# Side-chain swaps in a minibinder against a Chloroflexota inositol-phosphate phosphatase

Target, inositol-phosphate phosphatase from a Chloroflexota bacterium (possibly a single domain): MMRSSRRRARTRMDPAADGTINYLYGIPHWSVSICCADMNGPLAGVVYDPLRGELFSAARGSGARLGDARLAVTDKKDLASALIATGFGYVAAQRVTQGRIIARILGEVRDVRRFGSAALDLAWLAAGRWDAYFESVEKPWDWMAGALLVRESGGRVTELNPQDPAFPRIIASGPRIHDALVTLLAGATEGL

Starting minibinder, 64 residues: MTEEERRRRPQRLYVKINAPQDGEVVIEEAEIPNLVLDEVLDEAEEILRDFPEVYEELKRALGV

In the starting model, the binder's first strand formed backbone hydrogen bonds with target Ser33, Cys35 and Ala37. On one side of this pairing, the binder's second and third helices covered a largely nonpolar target patch that included Val32, Ile34, Cys36, Ala44, Val46 and Tyr48. On the other, binder Tyr14 and Lys16 met the target helix bearing Trp141 and Asp142. The binder's second strand lay near the target's arginine-rich N-terminal segment.

All structures, and all effects of swaps on binding, were computed rather than measured. Each trial was made from, and compared with, the best design up to that point, called the working design. Swaps always refer to binder residues.

## Trial 1: Val25→Ile and Ala30→Val

Val25→Ile with Ala30→Val left predicted affinity about the same, and neither was kept. Binder Ile25 rested against target Tyr23 as valine had, while position 30 remained peripheral, grazing target Ala9 and Arg10 as well as Trp141. The extra bulk on the second strand apparently found little to bury.

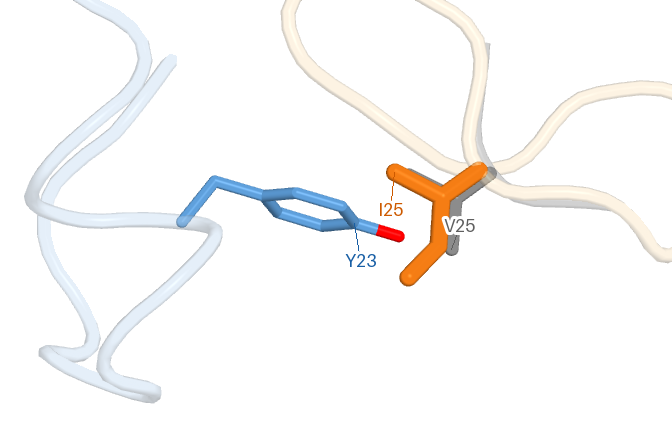
Binder Val25→Ile beside target Tyr23, with the old side chain in gray, the new one in orange and the target residue in blue. Dashes in these pictures mark polar contacts in a single prediction; the text goes by what most predictions agree on, which may be fewer bonds.

## Trial 2: Leu13→Asn and Glu53→Ala

Leu13→Asn and Glu53→Ala together were predicted to weaken binding greatly and were discarded. Binder Leu13 had lain against target Ile34 and Cys36, and binder Glu53, in the third helix, had hydrogen-bonded to target Tyr48. The variant could not be placed reliably. A polar amide on the nonpolar patch and the loss of the hydrogen-bonding carboxylate were both plausible causes.

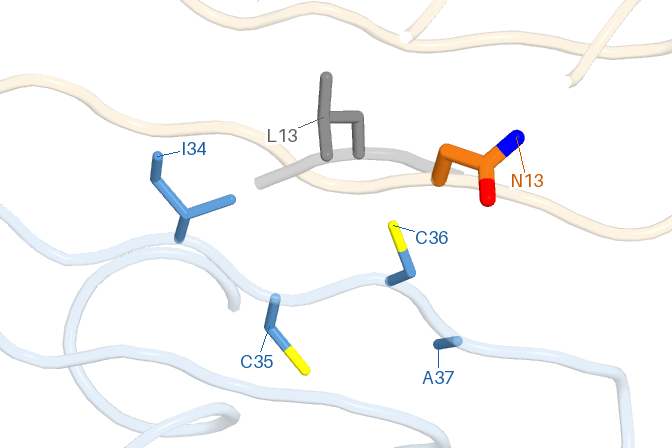
Binder Leu13→Asn with target Ile34, Cys35, Cys36 and Ala37.

## Trial 3: Tyr14→Trp and Val54→Leu

With Tyr14→Trp and Val54→Leu, predicted affinity was much lower, so the working design stood. Binder Trp14 kept the tyrosine's backbone bond to target Cys35 and its contacts with Ala37, Pro140, Trp141 and Met144. Binder Leu54 stayed on target Tyr48 but exchanged Val46 for Val32 and Leu55, and neighbouring binder Glu53 lost its hold on Tyr48. Larger residues may have crowded a close fit, although neither swap was tested alone.

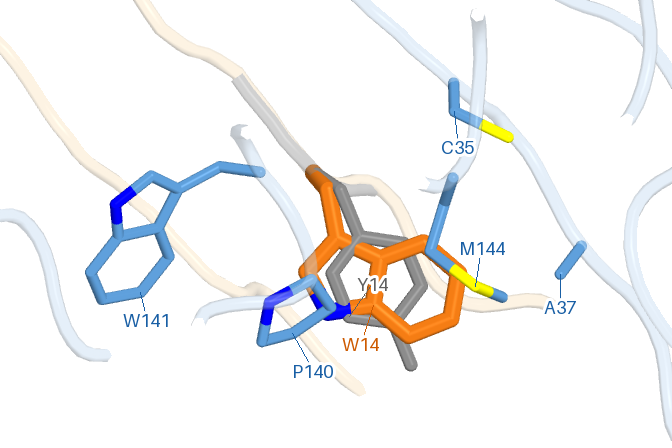
Binder Tyr14→Trp among target Cys35, Ala37, Pro140, Trp141 and Met144.

## Trial 4: Arg8→His, Glu28→Leu and Leu58→His

The combination of Arg8→His, Glu28→Leu and Leu58→His was far less likely to bind, by the model, and was dropped. No dependable complex emerged. Binder Arg8 had lacked a stable partner, but Glu28 had formed salt bridges with target Arg10 and Arg12, and binder Leu58 had covered target Ile34, Ala44 and Val46. Polar histidine probably suited that nonpolar surface poorly, though the other swaps may have contributed.

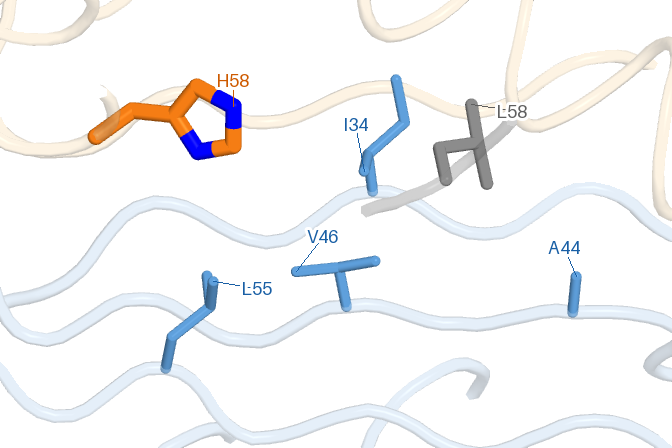
Binder Leu58→His, with the variant superimposed on the earlier design's pose, near target Ile34, Ala44, Val46 and Leu55.

## Trial 5: Glu28→Arg and Asn34→Gln

Glu28→Arg plus Asn34→Gln was predicted to leave binding essentially unchanged and was not adopted. Binder position 28 traded its salt bridges with target Arg10 and Arg12 for contact with Thr11, while binder position 34 had no lasting contact in either form. Tolerance of a charge reversal suggested that these bridges mattered little here, making His58 the likelier culprit in trial 4.

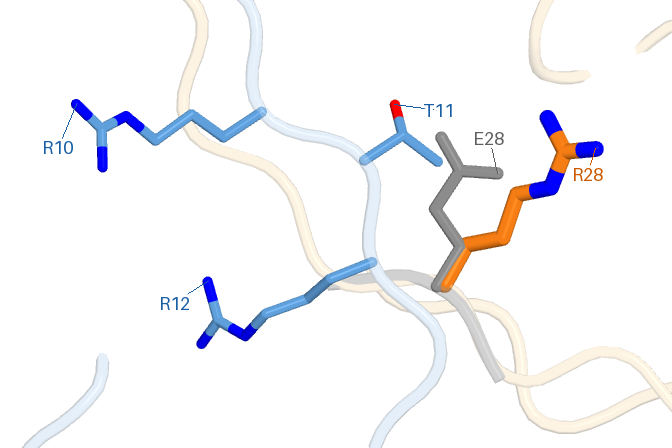
Binder Glu28→Arg alongside target Arg10, Thr11 and Arg12.

## Trial 6: Glu31→Arg and Leu35→Asp

After Glu31→Arg and Leu35→Asp, predicted affinity decreased sharply, and both were rejected. Binder Glu31 had leaned on target Trp141, and binder Leu35 on target Arg6. The variant's position on the target was uncertain. An added arginine may have been repelled by the target's basic segment, or aspartate may have failed to replace the leucine's packing.

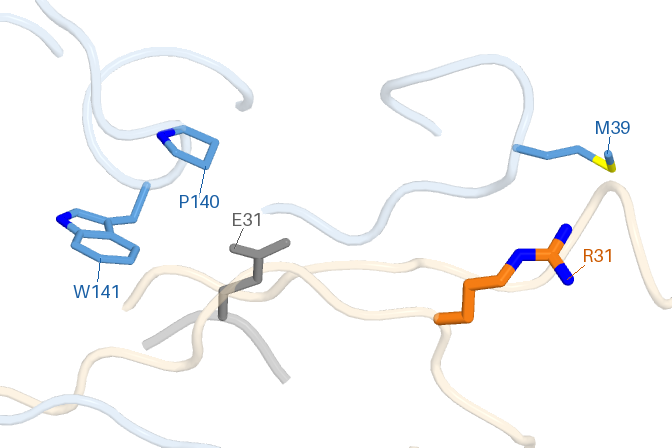
Binder Glu31→Arg, with the variant overlaid on the earlier design's pose, near target Met39, Pro140 and Trp141.

## Trial 7: Gln11→Lys, Ile27→Glu and Leu58→Phe

Gln11→Lys, Ile27→Glu and Leu58→Phe were predicted to strengthen binding greatly, and all three entered the working design. Binder Lys11 retained the contact with target Cys36. Binder Glu27 replaced the isoleucine's packing against target Thr20 with glancing contacts in that area, including Arg12. Binder Phe58 kept target Ile34, Ala44 and Val46 and also reached Cys35 and Cys36. Meanwhile, binder Leu13 lost target Cys36 and binder Tyr14 lost target Ala37. Broader nonpolar coverage and an acid near the target's arginines could each have helped, but the gain could not be assigned to one swap.

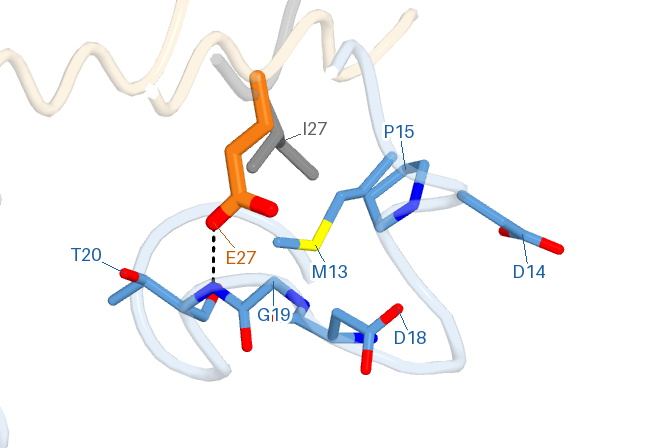
Binder Ile27→Glu with target Met13, Asp14, Pro15, Asp18, Gly19 and Thr20.

## Trial 8: Ile17→Phe and Glu31→Arg

Pairing Ile17→Phe with Glu31→Arg was predicted to impair binding severely, and the pair was set aside. Binder positions 17 and 31 still met target Val32 and Trp141, respectively, although binder Pro20 lost target Trp30. These small differences did not explain so large a drop. Arg31 had now appeared in two strongly disfavored variants, which cast suspicion on positive charge there without isolating it.

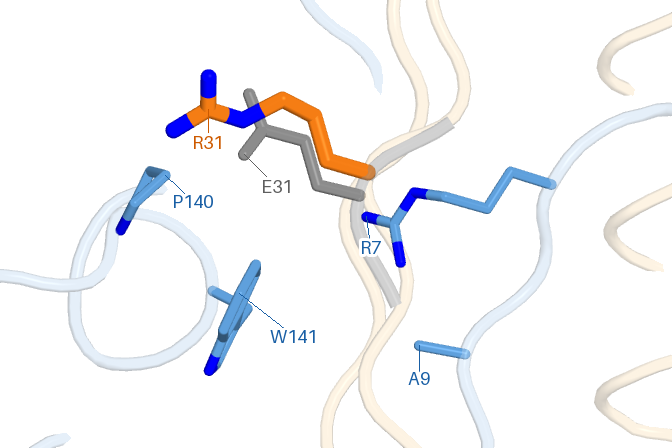
Binder Glu31→Arg amid target Arg7, Ala9, Pro140 and Trp141.

## Trial 9: Arg9→His and Val25→Ile

With Arg9→His and Val25→Ile, predicted affinity increased, and both were carried forward. Binder His9, in a loop, only brushed target Met39, as arginine had. Binder Ile25 kept target Tyr23 but lost Leu24. The binder also shifted on the target: its Glu28 gained a salt bridge to target Arg6 and its Val54 reached target Val32, although its Arg49 approached the like-charged Arg6. Since Val25→Ile had brought no evident benefit in trial 1, the gain may have reflected this repositioning more than local packing.

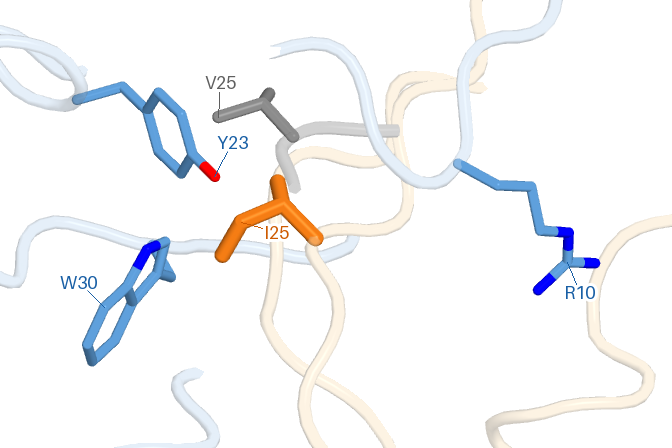
Binder Val25→Ile, with the old binder superimposed on the new pose, near target Arg10, Tyr23 and Trp30.

## Trial 10: Lys11→Arg and Ile32→Leu

Lys11→Arg and Ile32→Leu made the design less likely to bind, by the model, and were not retained. Binder Arg11 still lay against target Cys36. Binder position 32 moved its faint contact from target Arg3 to Arg6 and Arg7, and binder Ala30 gained target Arg8. The contacts offered no clear reason for the decline.

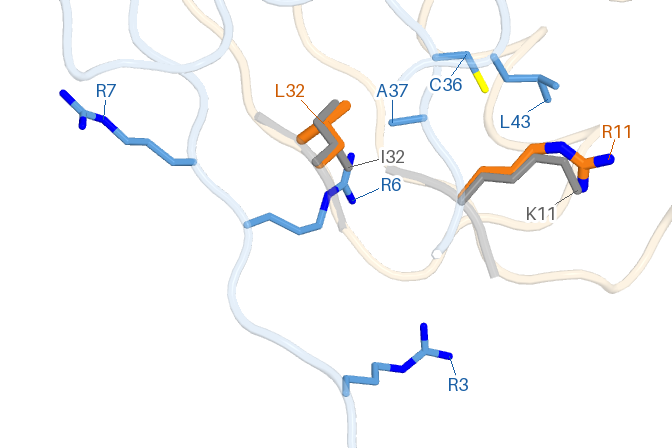
Binder Lys11→Arg and Ile32→Leu with target Arg3, Arg6, Arg7, Cys36, Ala37 and Leu43.

## Trial 11: Lys11→Met, Glu24→Trp and Glu43→Trp

For Lys11→Met, Glu24→Trp and Glu43→Trp, predicted affinity was lower, leaving the working design unchanged. Yet contacts grew. Binder Met11 extended from target Cys36 to Ala37 and Asp38, and binder Trp24 from target Arg10 to Thr11 and Arg12. Binder Trp43 settled on target Arg6, whereas glutamate had skimmed Arg3. Binder Ile25 and Glu31 also gained backbone bonds to target Thr11 and Ser5. Removing two acids beside an arginine-rich segment may have cost more than these contacts returned.

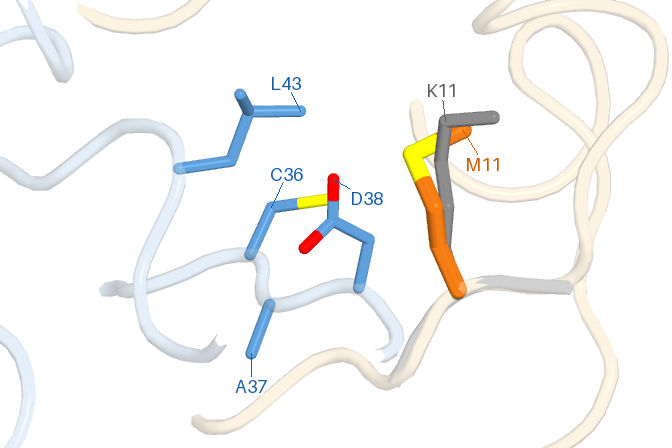
Binder Lys11→Met next to target Cys36, Ala37, Asp38 and Leu43.

## Trial 12: Lys16→Arg, Ala19→Met and Leu48→Lys

Lys16→Arg, Ala19→Met and Leu48→Lys were predicted to weaken binding drastically and were discarded. Binder Arg16 preserved the lysine's interactions with target Ser33, Trp141 and Asp142. Binder Met19 lost target Pro50 and scarcely reached Tyr23, while binder Lys48 gave up the leucine's contact with target Ile34. Binder Asn18 also lost its backbone bond to target Ser31. Poorer nonpolar coverage and frayed strand pairing probably outweighed a new salt bridge from binder Glu24 to target Arg12.

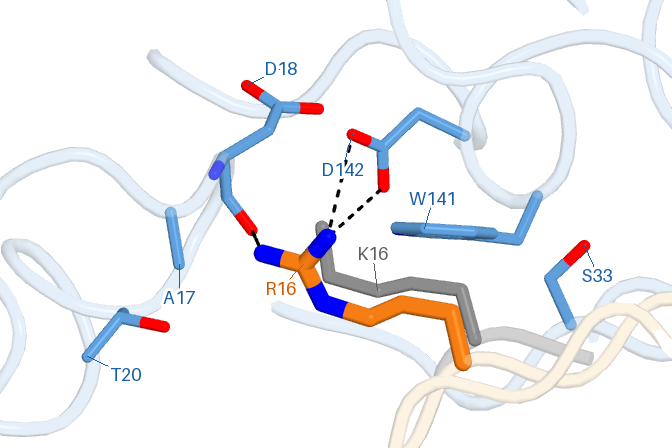
Binder Lys16→Arg with nearby target residues including Ser33, Trp141 and Asp142.

## Trial 13: Phe58→Leu and Ala61→Leu

Phe58→Leu with Ala61→Leu made no clear difference to predicted affinity, so neither was adopted. Binder Leu58 held target Ile34 and Ala44 but released Cys35, Cys36 and Val46. Binder Leu61 pressed against target Ala44, Ser57, Ala58 and Ala59, a surface alanine had hardly reached, and binder Leu13 regained target Cys36. These gains may have offset the missing ring, or the ring may have been dispensable.

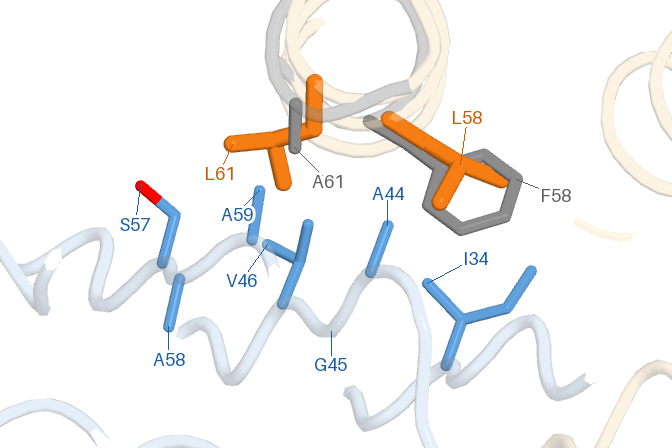
Binder Phe58→Leu and Ala61→Leu over target residues including Ile34, Ala44, Val46, Ser57, Ala58 and Ala59.

## Trial 14: Gln21→Val and Ile32→Leu

Gln21→Val and Ile32→Leu were predicted to improve binding and joined the working design. Binder Val21 lightly touched target Arg10, whereas glutamine had lacked a consistent partner, and binder Leu32 grazed target Ser4 and Ser5 instead of Arg3. Firmer contacts appeared elsewhere, with binder Glu24, Ile25 and Pro33 meeting target Arg12, Trp30 and Ser4, respectively. The benefit may therefore have come from better seating of the second strand. Ile32→Leu had also featured in trial 10, so the opposite outcomes pointed to its companion swaps.

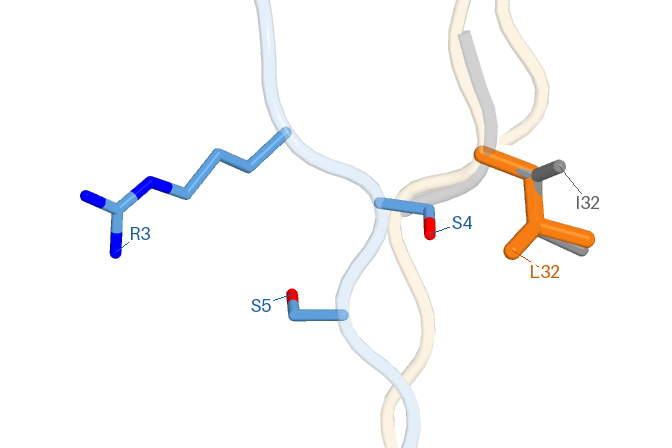
Binder Ile32→Leu beside target Arg3, Ser4 and Ser5.

## Trial 15: Lys11→Leu and Phe58→Leu

With Lys11→Leu and Phe58→Leu, the design was about as likely to bind as before, by the model, and the swaps were not kept. Binder Leu11 added target Asp38 to its Cys36 contact. Binder Leu58 lost target Cys35 and Cys36 but covered Ile34, Ala44 and Val46, and binder Leu13 again took up target Cys36. Some second-strand packing was lost, while binder Pro10 gained target Met39. As in trial 13, leucine appeared adequate at position 58.

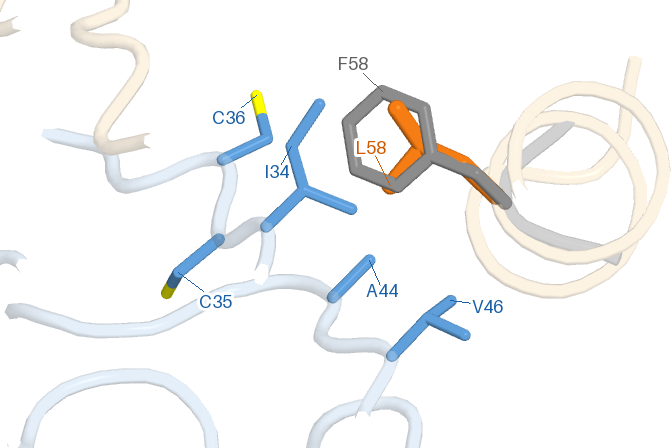
Binder Phe58→Leu with target Ile34, Cys35, Cys36, Ala44 and Val46.

## The resulting design

The best design overall was that of trial 14: MTEEERRRHPKRLYVKINAPVDGEIVEEEAELPNLVLDEVLDEAEEILRDFPEVYEEFKRALGV

It carried Arg9→His, Gln11→Lys, Gln21→Val, Val25→Ile, Ile27→Glu, Ile32→Leu and Leu58→Phe. Its predicted affinity was far higher than that of the starting design, and its interface was modelled with confidence. The first-strand pairing persisted, and the second strand and adjoining loop now paired with the target's N-terminal segment. Binder Gly23, Ile25, Glu27, Glu29 and Glu31 formed backbone bonds with target Met13, Thr11, Ala9, Arg7 and Ser5, respectively.

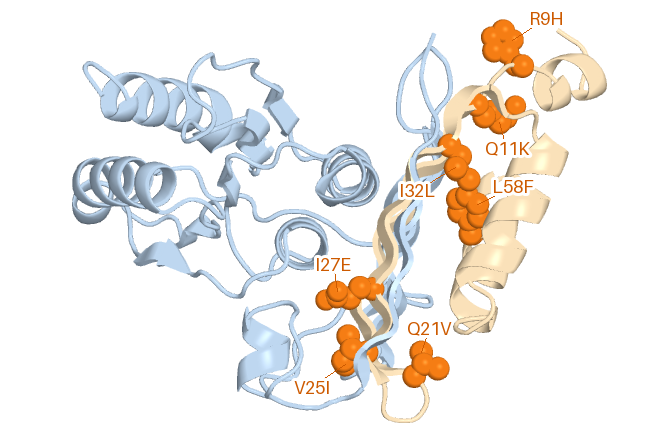
The whole final complex, with the target in pale blue, the binder in pale orange and side chains that differ from the start as orange spheres.

## What this target wants from a binder

The predictions favored a binder that pairs strands with both target Ser31–Ala37 and the target's N-terminal segment. On the first strand, binder Tyr14 offered an aromatic ring to target Pro140, Trp141 and Met144, and binder Lys16 a positive charge to target Asp142. The second strand was acidic, with binder Glu24, Glu28 and Glu29 forming salt bridges to target arginines, although Glu28 had been replaceable in the starting design.

Over the target's nonpolar patch, the predictions favored hydrophobic binder residues: leucine at 13 and 48, valine at 54, and phenylalanine or leucine at 58. At its rim, binder Glu53 supplied a hydrogen bond to target Tyr48.

Disfavored variants put polar or charged residues at binder positions 13, 48 or 58, arginine at 11 or 31, larger residues at 14 and 54 together, or tryptophans in place of the acids at 24 and 43. Because swaps were always made in groups, these cautions remain inferences. Additional contacts did not by themselves ensure higher predicted affinity.